The target was an archaeal GYD domain-containing protein, possibly a single domain of it: MLFVSQLRVMPGQLDEATRLFKRPRLPNNVMVHEFFALFGKPDAIVIFEAPDASTAADFVTQFSHVAETITSLALPIEELKWTSPA

The starting design was a 94-residue minibinder: HLSKEERKKRLEEFKKELRSLLERIFKGEDEEVVEYIVSQVENEDDEEIVLAAFLSGYEYALNLVRRTGSKKRAKLLKEFRKVFDELIAFVKSQ

Here is the predicted structure of the unmutated complex.
Amino acid sequence: MLFVSQLRVMPGQLDEATRLFKRPRLPNNVMVHEFFALFGKPDAIVIFEAPDASTAADFVTQFSHVAETITSLALPIEELKWTSPA
Amino acid sequence: HLSKEERKKRLEEFKKELRSLLERIFKGEDEEVVEYIVSQVENEDDEEIVLAAFLSGYEYALNLVRRTGSKKRAKLLKEFRKVFDELIAFVKSQ
């Protein structure tokens, strides 16, 4: 399953967040595709695969003491199927 | 031992709990988050997609609790976490 997490570093946590973002713990079968620091908001974005949503939760919760996180299940745009208007 | 129909019924119960908890947490603050999360699962039978919506909902709720410092919302967040953990166990039970 593919996920995208938005990370907004909490006040006073920049140094710890930077260290953690550079060397996150990877649960089994988690693959990080991209991890970007942004010149804006959110402060970082991580694109990763996990075998299930509970493993995705384990991965992102390591950041919760240094950042606000928003994690979304993602679909490659080519797999998006347009539906007729209801 | 649950049948496909029993699992689907239990999953619908989890969706109702998700809506109820989010409505209570976001009452009076960022209420649009409720439909943003719940609409992702309204017609969804995939248990992992419902669990992913719980993850997103929990994160939005945690962020709101931190921003507001609300003790009432913090209690509801603990209740959300219990239901979230129950859904994790339910999904893993097959």
């Amino acid at each position: 399953m593919l996920f995208v997490s938005q990370l907004r570093v909490m006040p006073g946590q920049l140094d710890e967040a930077t260290r953690l973002f550079k060397r996150p713990r990877l649960p089994n079968n988690v693959m990080v595709h991209e991890f970007f620091a942004l010149f804006g908001k959110p402060d970082a974005i991580v694109i990763f695969e996990a075998p299930d949503a509970s493993t995705a939760a384990d991965f992102v919760t390591q950041f919760s003491h240094v950042a606000e996180t928003i994690t979304s299940l993602a679909l490659p745009i080519e797999e998006l199927k347009w539906t007729s208007p209801a | 031992h649950l049948s496909k129909e029993e699992r689907k019924k239990r999953l619908e119960e989890f969706k109702k709990e998700l809506r109820s908890l989010l409505e209570r947490i976001f009452k009076g603050e960022d209420e649009e988050v409720v439909e943003y999360i719940v609409s992702q699962v309204e017609n969804e039978d995939d248990e992992e997609i419902v669990l992913a919506a719980f993850l997103s909902g929990y994160e939005y709720a945690l962020n709101l609790v931190r921003r507001t410092g609300s003790k009432k919302r913090a209690k509801l967040l603990k209740e959300f976490r219990k239901v979230f953990d129950e859904l994790i166990a339910f999904v893993k039970s097959q």

The site combined a target strand, running from Ala67 to Leu73, with a helical surface that included Ala53, Ala57 and Ser64. The binder's third helix lay along both, and its fourth helix reached target Ser54. All structures and binding outcomes described here were predicted from models of the complex, not measured.

Round 1 made the substitution Arg66Tyr in the binder's third helix, and it was predicted to be severely damaging. Arg66 had hydrogen-bonded to the backbone of target Ser64, whereas the variant could not be placed reliably on the target. A rigid ring may be unable to reach that backbone as a long, flexible arginine can. The starting sequence remained the working design.

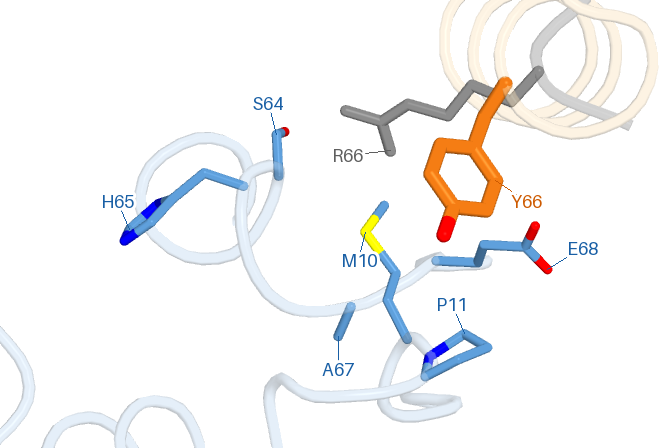
Arg66Tyr, with the old side chain in gray, the new one in orange, and target residues including Met10, Ser64 and Glu68 in blue. In every panel, a dashed line is a polar contact in that particular model; the description keeps to bonds found in a majority of the models.

Round 2 combined Gln40Gly, Ile49Lys and Tyr60Arg; the result was superior by the score and became the working design. Binder position 40, in the second helix, had no steady target contact before or after. Lys49 lay against target Leu73 and Arg60 against target Ile70, as their predecessors had. Both can pack through their aliphatic stems while leaving a charge in solvent, but the unchanged contacts did not explain the gain or single out a substitution.

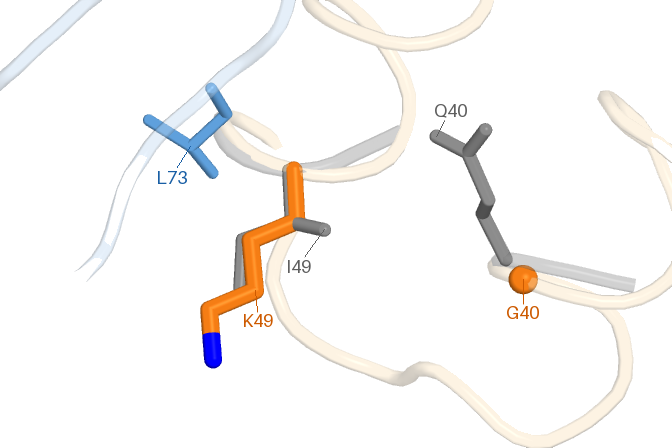
Ile49Lys and Gln40Gly, shown with target Leu73.

Lys92Thr, in round 3, was far inferior by the score and was dropped. Lys92, in the binder's fourth helix, had only grazed target Ser54, and threonine made no lasting contact. So small a loss did not account for so large a decline.

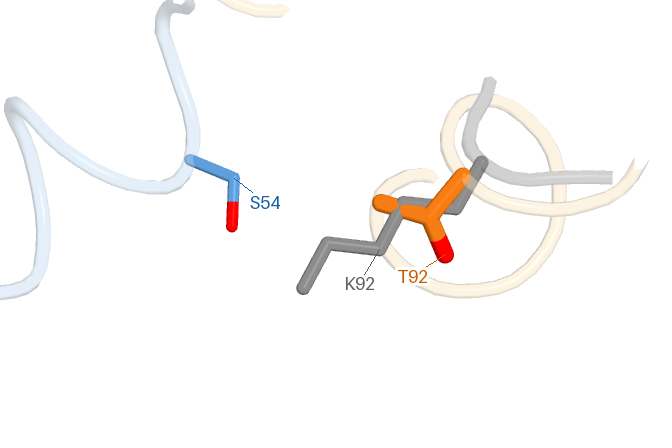
Lys92Thr, shown with target Ser54.

Round 4 introduced Ala52Thr, Glu59Ile and Lys82Glu, a set predicted to be highly damaging. No dependable binding mode emerged. Binder Ala52 had rested on target Leu73, Glu59 had hydrogen-bonded to target Thr69 and Thr71, and Lys82 had lacked a steady partner. An isoleucine side chain cannot form those bonds, which is a plausible cause, although the substitution was not tested alone.

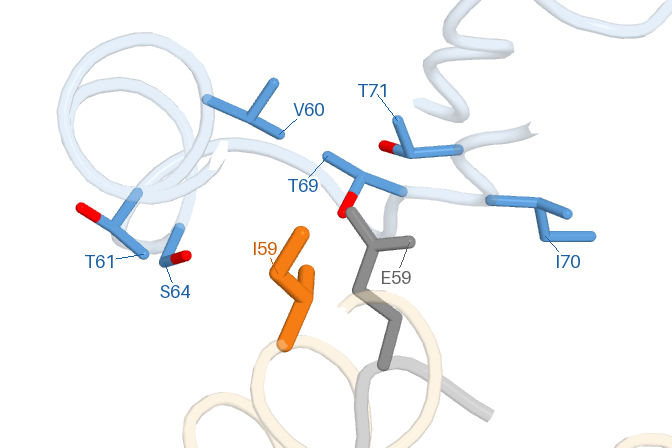
Glu59Ile, with target residues including Thr69, Ile70 and Thr71.

In round 5, Leu55Pro was much inferior to the working design by the score. Binder Leu55 had bridged the two parts of the site, touching target Ala56 and Ala57 in the helix and Thr71 in the strand. With proline, the binder's placement became uncertain. Proline offers less hydrophobic reach and lacks a backbone amide hydrogen, so it probably disturbed both the packing and the third helix itself.

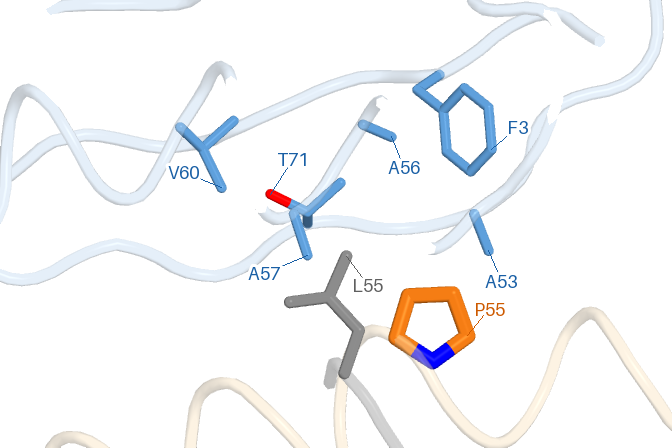
Leu55Pro, with target residues including Ala56, Ala57 and Thr71.

Round 6 tried Glu48Tyr, Leu55Ile and Asn63Tyr, which together were predicted to be very damaging. Besides altering the leucine's shape, they replaced two binder residues that bonded to the target backbone, Glu48 at Ala53 and Asn63 at Thr69. The model found no convincing arrangement of the pair. Bulky rings may have fitted those polar contacts poorly, but the three effects could not be separated.

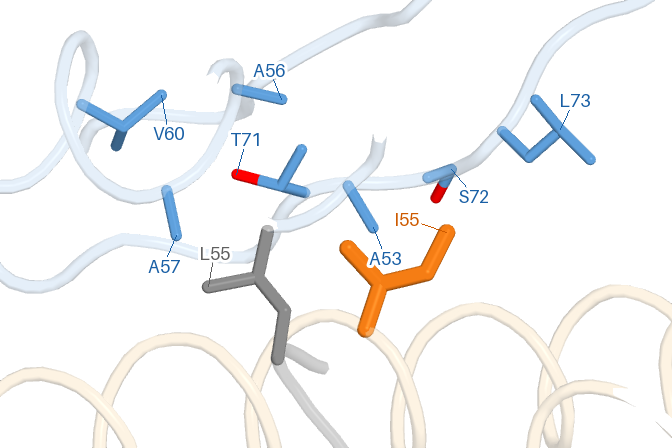
Leu55Ile, with target residues including Ala56, Ala57 and Thr71.

Glu48Lys followed in round 7 and was far inferior by the score. Binder Glu48 had sat against target Met1 and Asp52, close to the latter's negative charge, so reversing its charge might have seemed attractive. Yet the lysine variant had no well-defined position on the target. Glutamate's ability to accept a hydrogen bond from the backbone of target Ala53 probably outweighed any repulsion.

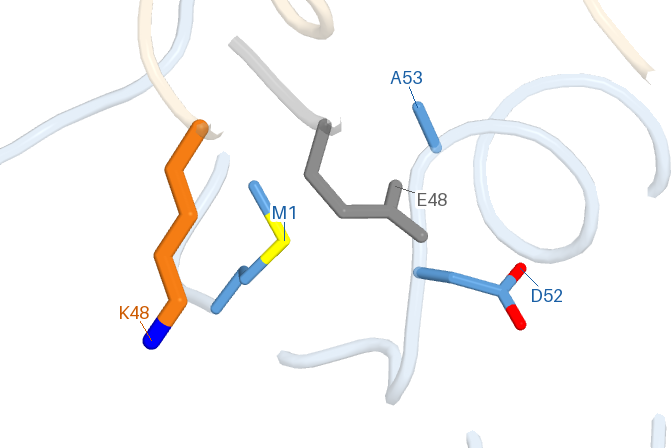
Glu48Lys, shown with target Met1, Asp52 and Ala53.

Round 8 brought Ser56Tyr, Arg66Ile and Phe84Ile, and the combination was predicted to be strongly damaging. In the working design, Ser56 bonded to the backbone of target Thr71, Arg66 touched target Met10 as well as bonding to Ser64, and Phe84 brushed target Ala57. The variant gave no trustworthy complex. Crowding at binder position 56 and loss of the arginine's bond were both possible causes.

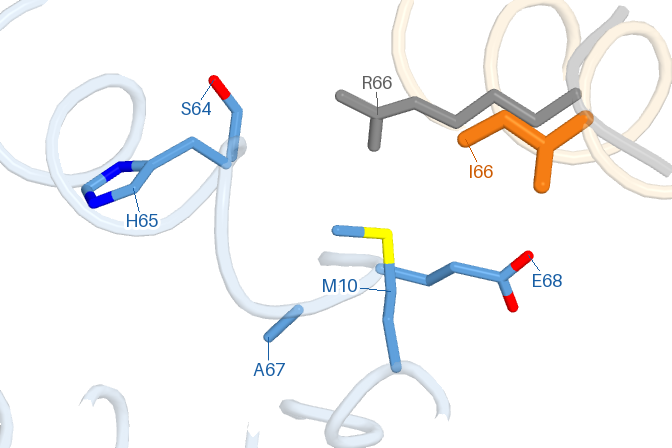
Arg66Ile overlaid on the working design's pose, with target residues including Met10 and Ser64.

In round 9, Ser56Gln was predicted to be advantageous, and it entered the working design. Glutamine kept the hydrogen bond to the backbone of target Thr71, added one to Ser72, and packed against Ile70 and Thr71. Its longer, flexible side chain apparently covered more of the strand while still presenting a polar tip.

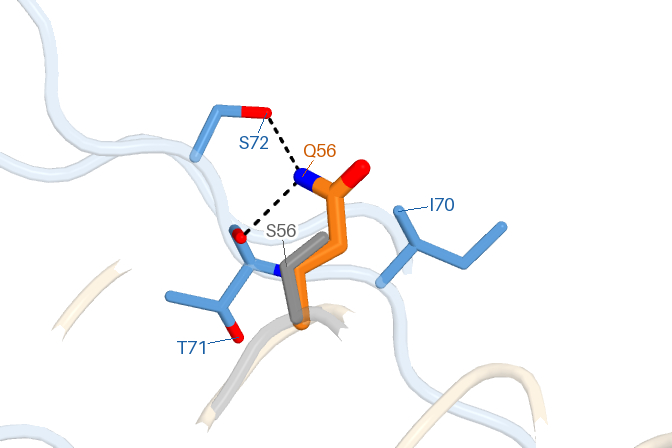
Ser56Gln, shown with target Ile70, Thr71 and Ser72.

Round 10 tested Leu51Asp, which proved greatly inferior by the score. Binder Leu51 had covered target Ala53, and the aspartate variant could not be positioned with confidence. A short, charged side chain next to an alanine methyl would probably shed water with little to compensate for it.

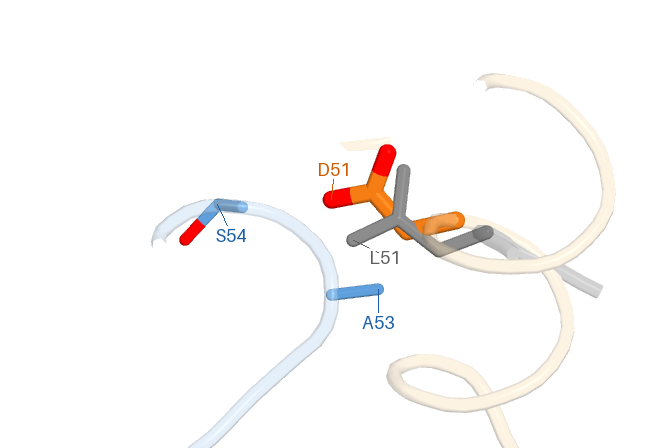
Leu51Asp overlaid on the working design's pose, with target Ala53 and Ser54.

Leu55Ala, Glu59Tyr and Arg66Ser made up round 11 and were predicted to be severely damaging. They shortened the binder side chains reaching target Ala57 and Ser64 and replaced the carboxylate between target Thr69 and Thr71. No reliable complex remained to inspect, and any of the three could have contributed.

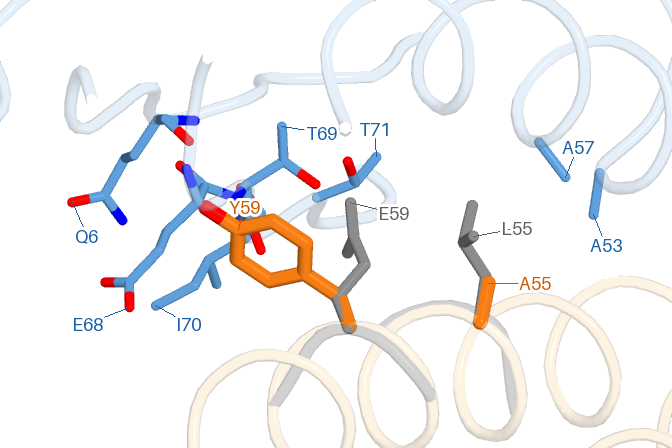
Glu59Tyr and Leu55Ala overlaid on the working design's pose, with target residues including Ala57, Thr69 and Thr71.

Round 12 made the single substitution Glu59Lys, leaving a design far inferior by the score. The glutamate had bonded to the side chains of target Thr69 and Thr71 and to the Thr71 backbone. Lysine's charged tip donates hydrogen bonds but cannot accept them, which may be why the modeled binding mode became uncertain.

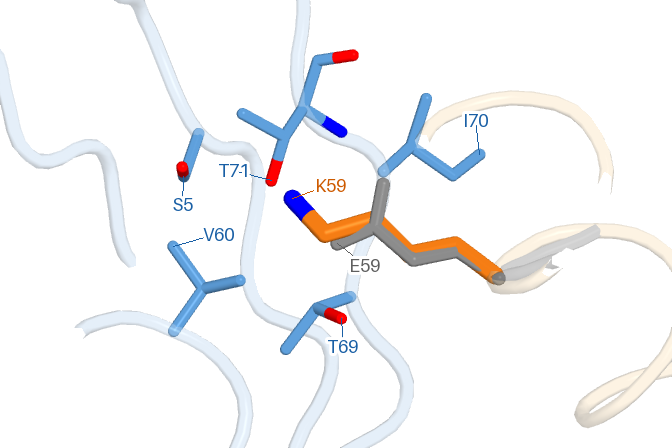
Glu59Lys overlaid on the working design's pose, with target residues including Thr69, Ile70 and Thr71.

In round 13, Glu13Ser, Gln56Met and Arg60Glu were predicted to be damaging, though less severely than Glu59Lys. Binder position 13, in the first helix, had no steady target contact in either form, and Glu60 still touched target Ile70. Met56 lay against target Ile70 and Ser72 but lost glutamine's hydrogen bonds. That suggested packing alone served this strand less well, although the accompanying charge changes may also have mattered.

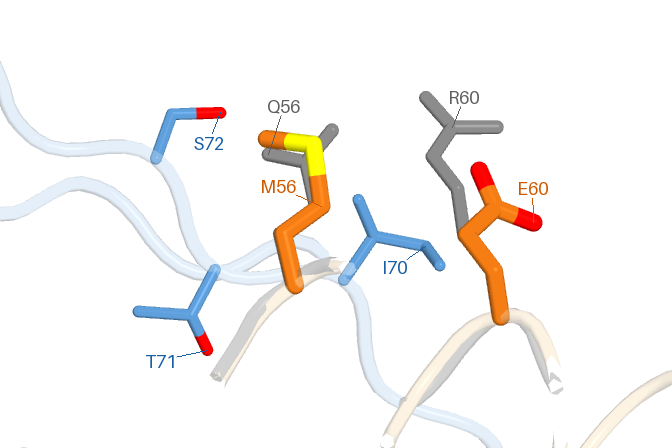
Gln56Met and Arg60Glu, shown with target Ile70, Thr71 and Ser72.

Round 14 joined Leu55Phe, Gly57Ala and Phe84Tyr; the variant was superior by the score, and all three were carried forward. Binder Phe55 kept contact with target Ala57 and Thr71 and reached Val60 in place of Ala56. The binder's own Ala57 made no steady target contact, and Tyr84, like Phe84, only skimmed target Ala57. Elsewhere, binder Ala52 lost contact with target Leu73, and binder Ile88 with target Ser54. The ring at position 55 may have filled the space between helix and strand better, and replacing glycine may have steadied the third helix, but neither effect was isolated.

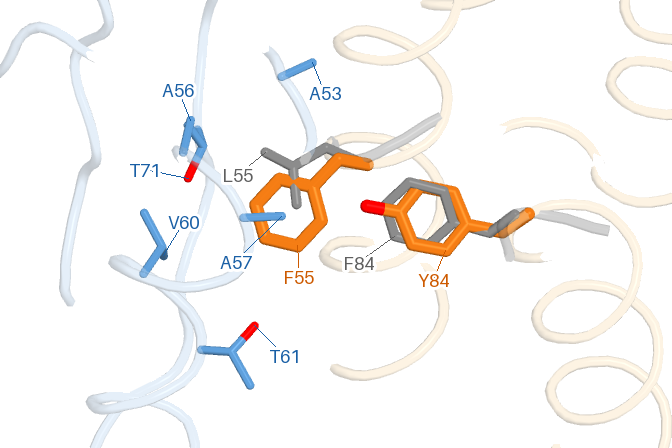
Leu55Phe and Phe84Tyr, with target residues including Ala57, Val60 and Thr71.

Glu59Gln, in round 15, was predicted to be highly damaging and was not kept. Glutamine retained the hydrogen bonds to target Thr69 and Thr71 and the packing along Thr69, Ile70 and Thr71, so the contacts did not explain the result. One possibility is that a charged carboxylate accepts those bonds more effectively than a neutral amide.

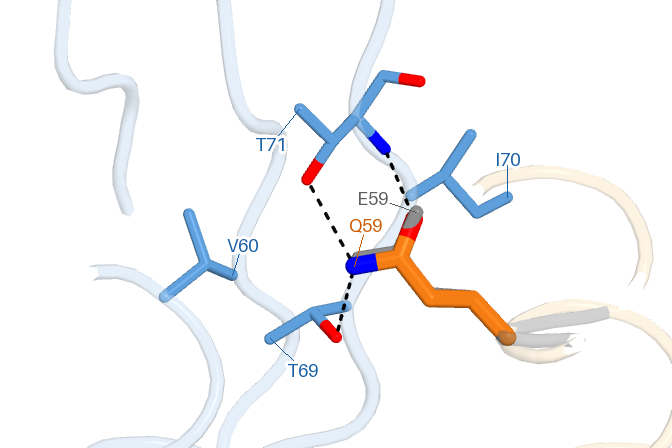
Glu59Gln, shown with target Val60, Thr69, Ile70 and Thr71.

Round 16 applied Glu48Asp, Phe55Arg and Arg60His, and by the score the result was far inferior. Its placement on the target was unresolved. Aspartate may have been too short to reach the backbone of target Ala53, while arginine brought a charge to the nonpolar patch at target Ala57 and Val60. The effect of histidine at the position facing target Ile70 could not be separated from these.

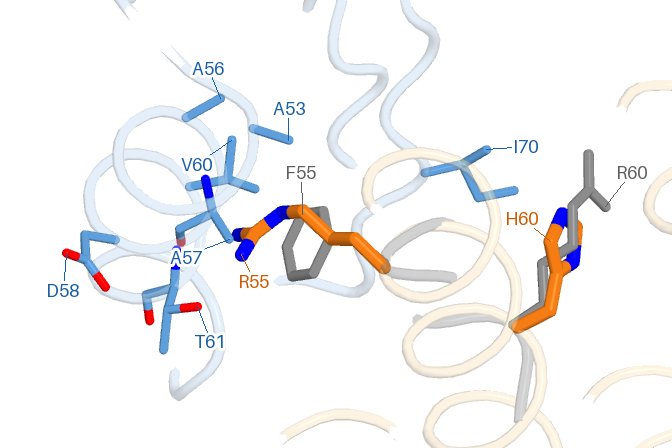
Phe55Arg and Arg60His overlaid on the working design's pose, with target residues including Ala57, Val60 and Ile70.

Round 17 combined Glu59Thr, Asn63Lys and Ile88Glu, which were predicted to be very damaging. No credible complex was obtained. Binder Ile88 no longer had a steady target contact, whereas Glu59 and Asn63 both bonded to target Thr69. Disruption along the strand was therefore a likely explanation, though a charge at position 88 could also have unsettled the binder's fold.

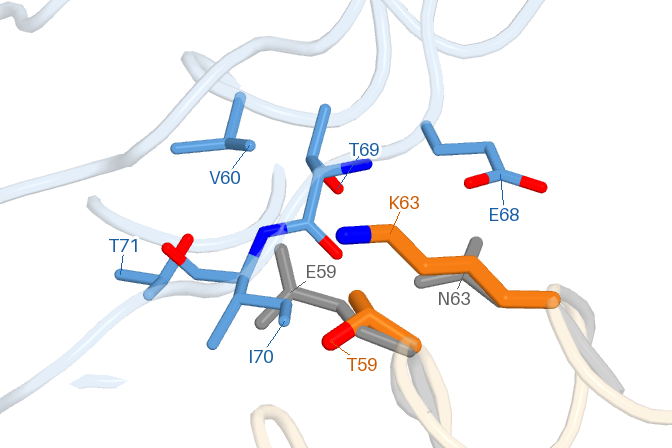
Glu59Thr and Asn63Lys overlaid on the working design's pose, with target residues including Glu68, Thr69 and Thr71.

The best design overall came from round 14 and carried Gln40Gly, Ile49Lys, Leu55Phe, Ser56Gln, Gly57Ala, Tyr60Arg and Phe84Tyr. It was far superior to the start by the score, and its interface was predicted with confidence.

Its sequence was: HLSKEERKKRLEEFKKELRSLLERIFKGEDEEVVEYIVSGVENEDDEEKVLAAFFQAYERALNLVRRTGSKKRAKLLKEFRKVYDELIAFVKSQ

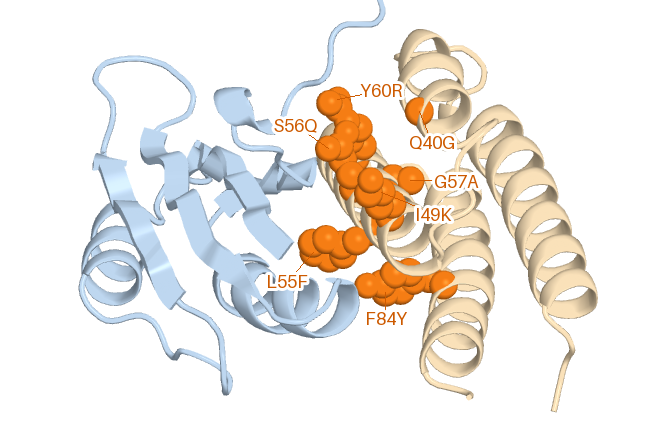
The whole final complex, with the target in pale blue, the binder in pale orange, and side chains that differ from the start as orange spheres.

For this target, the predictions favored a binder helix offering hydrogen bonds to the strand and nonpolar side chains to the helical surface. On the polar side, they preferred Glu59 facing target Thr69 and Thr71, where even glutamine fell far short, and Gln56 facing target Thr71 and Ser72. On the nonpolar side, they favored Leu51 over target Ala53 and a large hydrophobic residue at position 55, phenylalanine in the best design. Binder Glu48 and Arg66 bonded to the target backbone at either end, as did Asn63 between them, although Asn63 was never changed alone. Binder positions 49 and 60 accommodated long, basic side chains against target Leu73 and Ile70.

The predictions argued against replacing Glu59, reversing the charge of Glu48, or placing aspartate at 51, proline at 55 or tyrosine at 66. They also favored keeping binder Lys92 over threonine, despite its marginal contact with the target.